Designing a minibinder against a predicted CoA-binding protein

An isoleucine at the start of a helix, its greasy side chain next to an arginine, is the landmark of this site on a predicted CoA-binding protein from Bacillaceae. Our binder is a helical protein of 87 residues. Every structure and binding outcome here comes from computation, and none from measurement.

The target sequence: MVKHNSDQIKKLFTNTKTIAVVGLSDNPNRISYQVSRVMQSAGFKIIPVNPNIESALDEPAYATLYDIPESIEIVNVFRKSIFLKDIARATYNIGCPVLWAQQGVIDEELNCLYNDKLIVIMDTCIKLAYQQIGINRHN

The starting binder: MEETKRLLRALIEEADRLIAENPGTPYGEALRFIRSALAEILEAAERGEPLSEISRRLVAEYRQRFGPKPADEDEQDLVAAMYFFIV

Predicted starting complex, target first:
């Protein structure tokens, strides 16, 4: 697992307006919803990517990453690890520079496969990382 | 805090359902740990205690026992719940 330092993470968030969230649920009792709501409240535009819902967090949902009609700076993943290679390929193909997989979402081959093609963060909560950057700025 | 307790209760209920469906397996063992961890966090919330330190400890214990590994969608959500309250 490749770790990123706090300066790299700050830069990623500074450069981010829009986050596509693969596996975002429209059920408030799911953690994908709660994490994405926190990020939306922080000012990021959230685009749900989930073929099984019509919308979440007052945003229309898209069935795939390829259906999104705008540029995306982070693809955030709440899906099983077995899908992560396919999601990484889609992330690269749509020109998004960052793949960010949540806790438990890991593919050990991705860093090698996408070296210098994508910034790959895995097994890491995007909400926690964002909140820790704010703590660092206050210190 | 009422929203936090409601979320935790819903997640514990889901964990109980998944445990009942997966008795005596390594997946079921992980689910039992997560269920117990969420219950500890809920108890702290009911006492009005800060949740970050207890959650950080439980996450460390989870990772020590189960490590990074693929999870299905429902377990992934339950794992993420232990992290959610870390500040």

That isoleucine is the target's I31, and the binder's fourth helix lies across it. Each step makes substitutions in the current lead, the best design so far, and is compared with it.

We begin with L11->E. In the binder's first helix, L11 only grazes the target's N29 and I31. The predicted verdict is detrimental. The variant has no reliable docked arrangement, so its contacts are unknown. Perhaps a charge is costly where leucine helps pack the binder itself. The starting design stays.

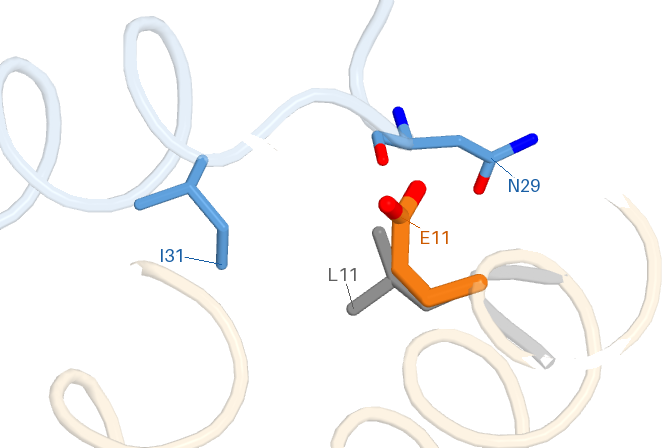
L11->E laid onto the earlier pose near the target's N29 and I31, with the old side chain gray, the new one orange and target residues blue. Throughout, dashed lines are the polar contacts of just the one model drawn; some don't hold up in repeat predictions, and the text doesn't count them.

Next is Y83->L/F84->M, in the fourth helix. Y83 rests on the target's Q103, while F84 lies against its I31, Q34, V35, V38 and K127 and makes a backbone hydrogen bond to K127. The modelled interface is likely worse than the current lead's. No trustworthy pose emerges. Aliphatic chains may cover this surface less well than flat rings, though we cannot divide the blame. Both rings stay.

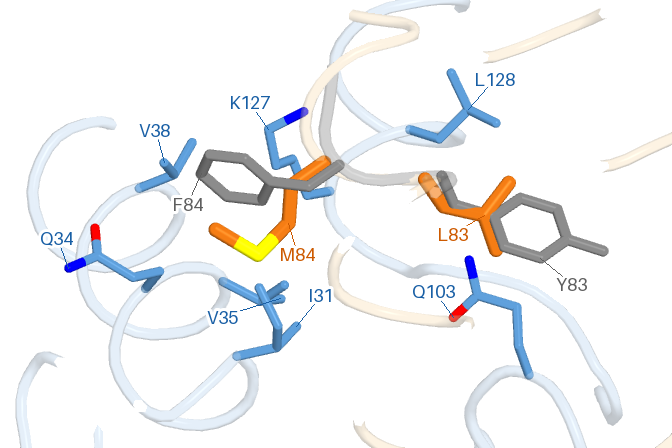
Y83->L/F84->M laid onto the earlier pose, with the target's I31, Q34, V35, V38, Q103, K127 and L128.

In R63->M/F84->R, the same phenylalanine changes along with R63, a third-helix residue that forms a salt bridge with the target's D123. The predicted effect is to weaken binding, and the placement is again uncertain. Methionine cannot make the salt bridge, and arginine would bring positive charge to a largely nonpolar patch beside the target's K127. Either could explain why the pair is discarded.

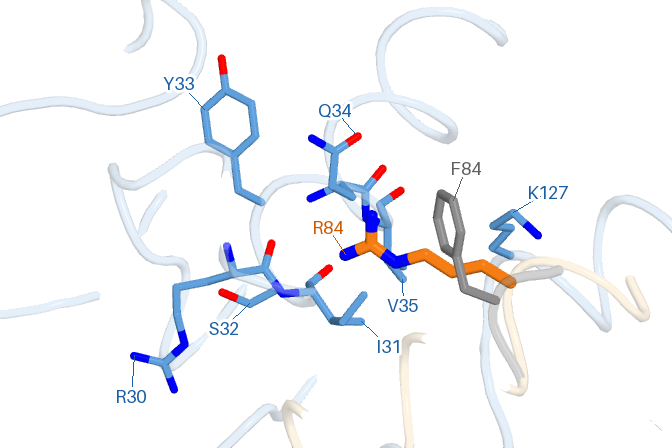
F84->R laid onto the earlier pose, with the target's R30 through V35 and K127.

Now take E3->D/D72->V. The binder's E3, in the first helix, pairs with the target's R37, and its loop residue D72 brushes the target's K80. Should the binder carry both, its affinity is expected to fall. With no dependable pose, we can only suggest that aspartate reaches R37 poorly or that valine removes a useful charge. Neither is kept.

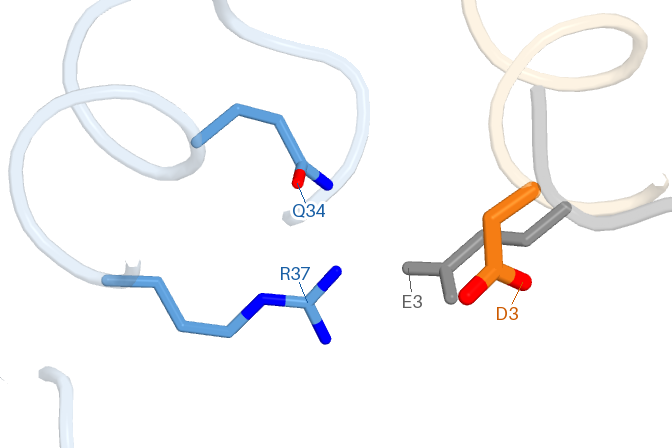
E3->D with the target's Q34 and R37.

K69->Q lies in the loop before the fourth helix, where the lysine makes glancing contact with the target's G104 and I106. The computed verdict is strongly beneficial. Q69 hydrogen-bonds to the target's S81 and packs against I106. The binder's E73 gains packing on the target's R79 and backbone hydrogen bonds with R30 and K80, while its Q76 loses packing on V105. A neutral amide probably settles more easily than lysine near the positive R79 and K80. This variant becomes the current lead.

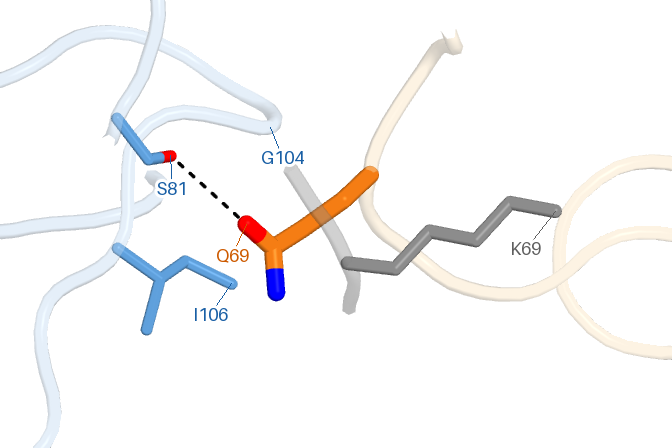
K69->Q with the target's S81, G104 and I106.

D77->E lengthens a fourth-helix side chain by one carbon. D77 packs against the target's R30 and I31, forms a salt bridge with R30 and hydrogen-bonds to the I31 backbone. The predicted interface is likely far worse than the current lead's. E77 keeps all those contacts, and the binder's I86 gains a backbone hydrogen bond to the target's K127. However, the target's R30 loses its backbone hydrogen bond with the binder's E73 and its salt bridge with D74. The extra length seems to disturb the neighbors, so aspartate stays.

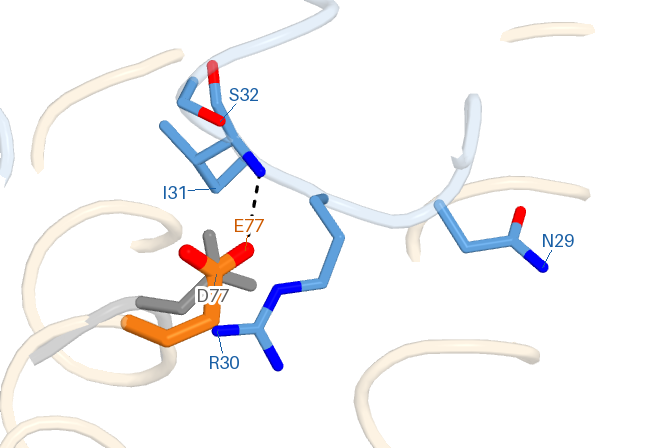
D77->E with the target's N29, R30, I31 and S32.

One turn along, A81->W replaces a methyl group that sits on the target's I31. The substitution is predicted to weaken binding. Tryptophan reaches the target's R30, I31 and Q34, but the binder's L7 and A10 come away from Q34 and N29, and its E73 loses the bond to R30. The ring probably acts as a wedge, and it is not kept.

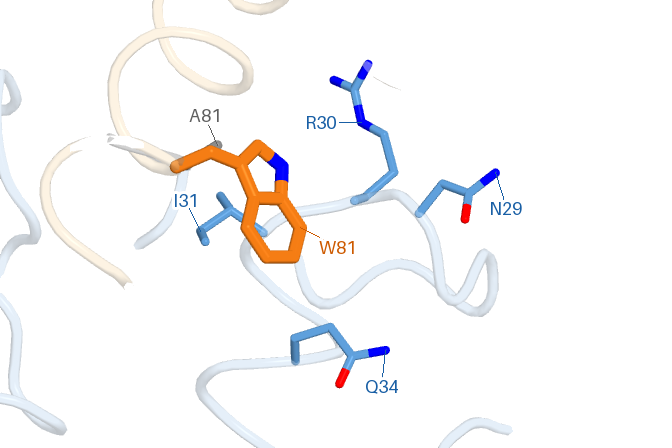
A81->W with the target's N29, R30, I31 and Q34.

E73->D/Q76->L changes the start of the fourth helix. E73 packs on the target's R79 and K80, forms a salt bridge with R79 and makes backbone hydrogen bonds with R30 and K80. Q76 only skims the target's F78, R79, K80, Q103 and V105. With this pair, modelled affinity rises. D73 retains its R79 contacts and the bond to the K80 backbone, while L76 packs against the target's F78, R79, G104 and V105. Burying nonpolar surface is a plausible reason, although this step cannot separate the substitutions. Both enter the current lead.

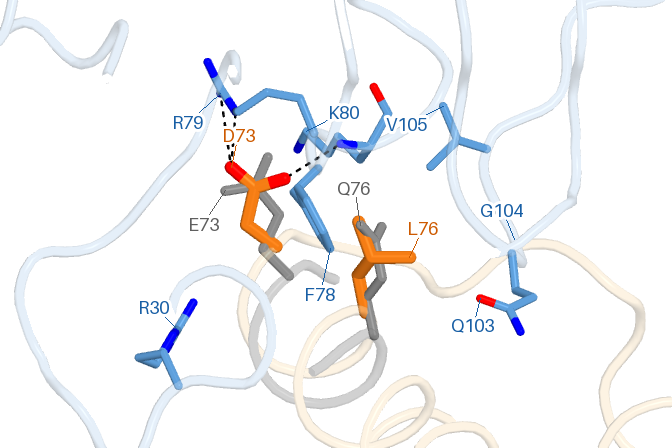
E73->D/Q76->L with the target's R30, F78, R79, K80, Q103, G104 and V105.

D77->N/A81->G alters two residues that rest on the target's I31, one of which, D77, also pairs with R30. The predicted verdict is inconsequential. N77 loses the salt bridge and I31 packing but keeps R30 packing and the bond to the I31 backbone. G81 hardly reaches I31, which the binder's L7 now meets, and its L76 leaves the target's F78. The surviving hydrogen bond may matter more than the charge. The current lead stands.

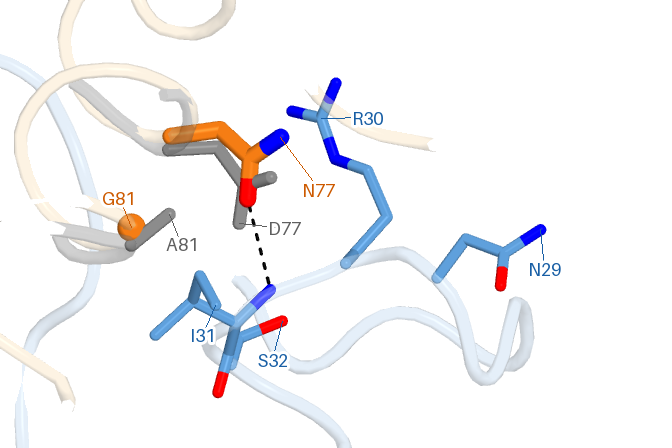
D77->N/A81->G with the target's N29, R30, I31 and S32.

In S55->A/A81->G, the alanine on the target's I31 changes together with a third-helix serine that has no consistent target contact. The modelled interface is likely about equal to the current lead's. A55 also stays clear of the target, and G81 just grazes I31. The lost methyl group apparently contributes little, and neither substitution is adopted.

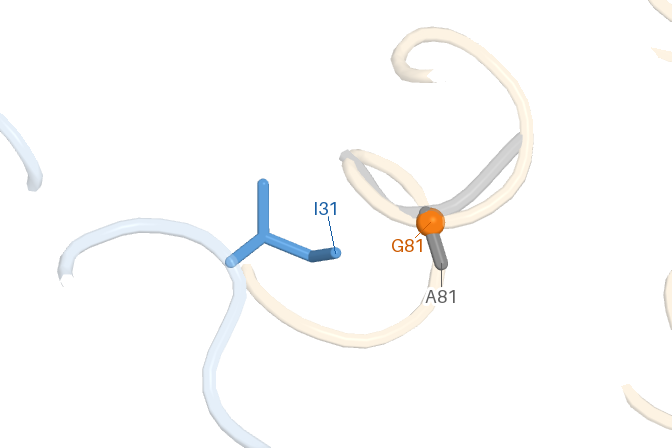
A81->G with the target's I31.

Consider L11->F/P68->A. The binder's L11 is at the fringe of the target's N29 and I31, and its loop residue P68 lies against the target's I106. Together they are predicted to weaken binding. F11 now packs on I31, but the binder's L7 loses N29, and A68 only brushes the target's G104 and I106. Either crowding by the ring or loss of the proline could be responsible. The pair is dropped.

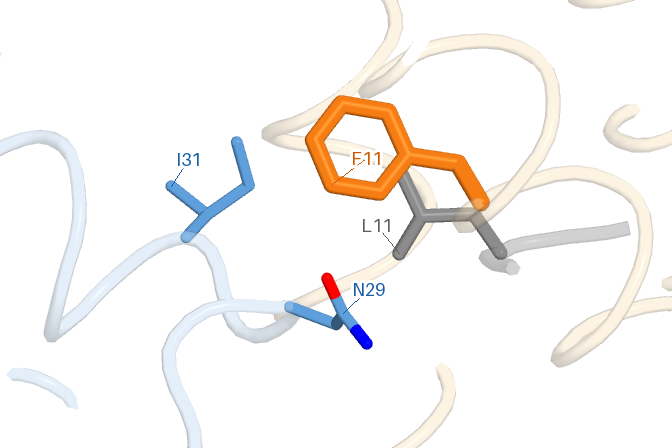
L11->F with the target's N29 and I31.

P68->A alone tests the proline that rests on the target's I106. Should the binder carry it, affinity is expected to hold about steady. Alanine again makes only light contact with the target's G104 and I106, so the proline's packing seems dispensable. This points to F11 as the likely problem in the previous step. The current lead keeps P68.

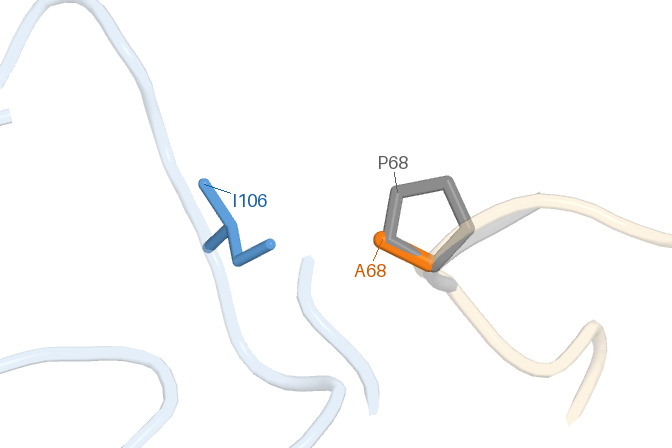
P68->A with the target's I106.

R63->G/Y83->Q replaces the binder's salt-bridge partner for the target's D123 and its ring on Q103. The computed verdict is strongly detrimental. G63 has no lasting target contact, while Q83 hydrogen-bonds to Q103 and packs on it and the target's L128. The binder's D77, F84 and I86 gain contacts, but its Q69 leaves the target's I106. The lost salt bridge, the lost ring or a helix loosened by glycine could each contribute. Neither substitution is retained.

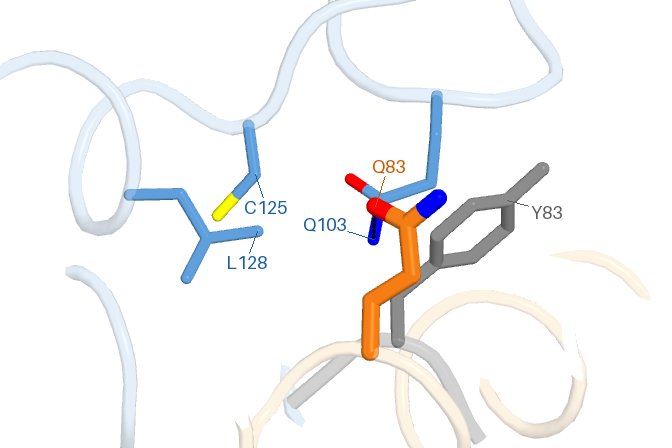
Y83->Q with the target's Q103, C125 and L128.

L76->Q restores the original residue where leucine lies against the target's F78, R79, G104 and V105. The predicted interface is likely worse than the current lead's. Q76 hydrogen-bonds to the target's Q103 backbone but packs only on V105, and the binder's D77 gains a bond to the target's S32 backbone. These bonds apparently do not repay the lost nonpolar packing, which supports a role for leucine in the earlier gain. L76 stays.

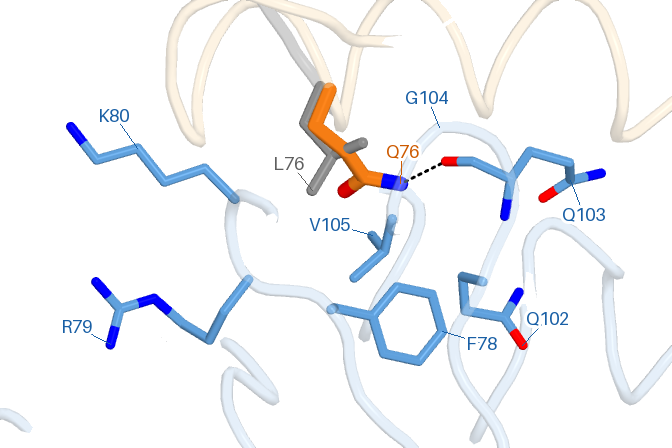
L76->Q with the target's F78 through K80 and Q102 through V105.

D77->N alone changes the aspartate that engages the target's R30 and I31. It is predicted to leave binding much as it is. Asparagine keeps R30 packing and the I31 backbone bond, while the salt bridge, its I31 packing and the binder's L76 contact with the target's F78 disappear. Recalling glutamate, we infer that length matters more than charge here. D77 remains.

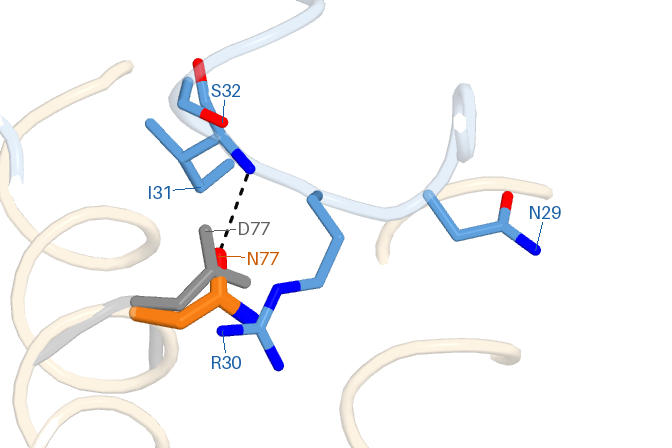
D77->N with the target's N29, R30, I31 and S32.

E3->R/D73->A replaces two acids: E3 pairs with the target's R37, and D73 pairs with its R79 and bonds to the K80 backbone. With both, predicted affinity falls sharply. R3 puts like charge beside R37, and A73 merely packs on K80. The binder's A71 gains a backbone hydrogen bond with the target's G104, but its P68 and Q69 lose I106, and Q69 loses S81. Poorer charge matching and a shifted loop are likely causes, though neither substitution is isolated. Both are rejected.

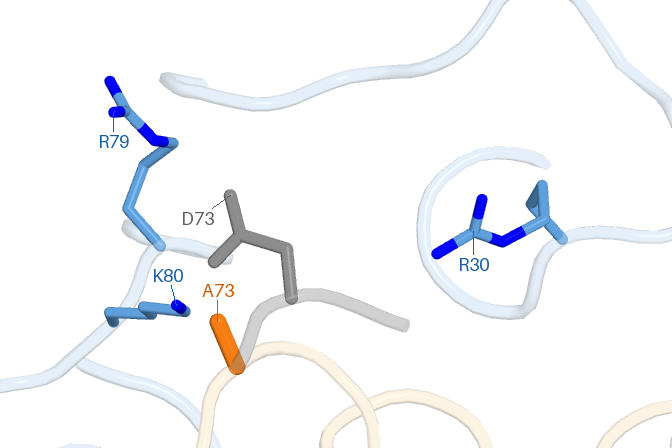
D73->A with the target's R30, R79 and K80.

The best design overall carries K69->Q/E73->D/Q76->L. It is predicted to bind far better than the start, with a confidently modelled interface.

Its sequence: MEETKRLLRALIEEADRLIAENPGTPYGEALRFIRSALAEILEAAERGEPLSEISRRLVAEYRQRFGPQPADDDELDLVAAMYFFIV

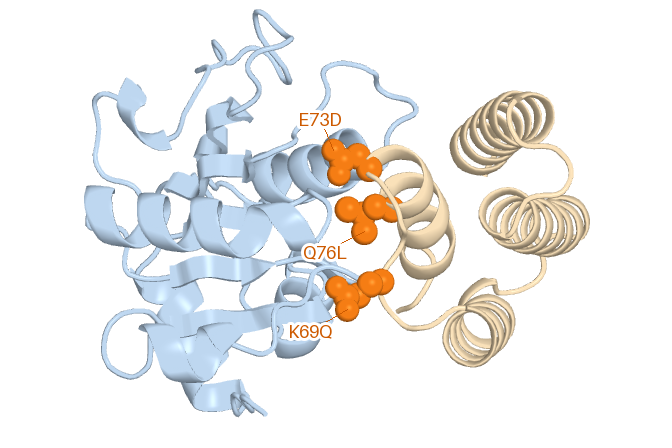
The final complex, with the target pale blue, the binder pale orange and side chains that differ from the start as orange spheres.

What does this target want? The predictions most clearly favor a neutral amide at binder position 69, by the target's S81 and I106, and leucine at 76, against its F78 and V105. Around the target's I31, they favor a short hydrogen-bonding side chain at binder position 77, aspartate or asparagine, and a small residue at 81. On evidence from paired substitutions only, they also favor keeping the binder's Y83 and F84 rings, its acids at 3 and 73 facing the target's R37 and R79, and its R63 facing D123. They argue against extra length at 77, bulk at 81, and charge or probably a ring at 11, since a side chain that keeps or adds contacts can still cost its neighbors theirs.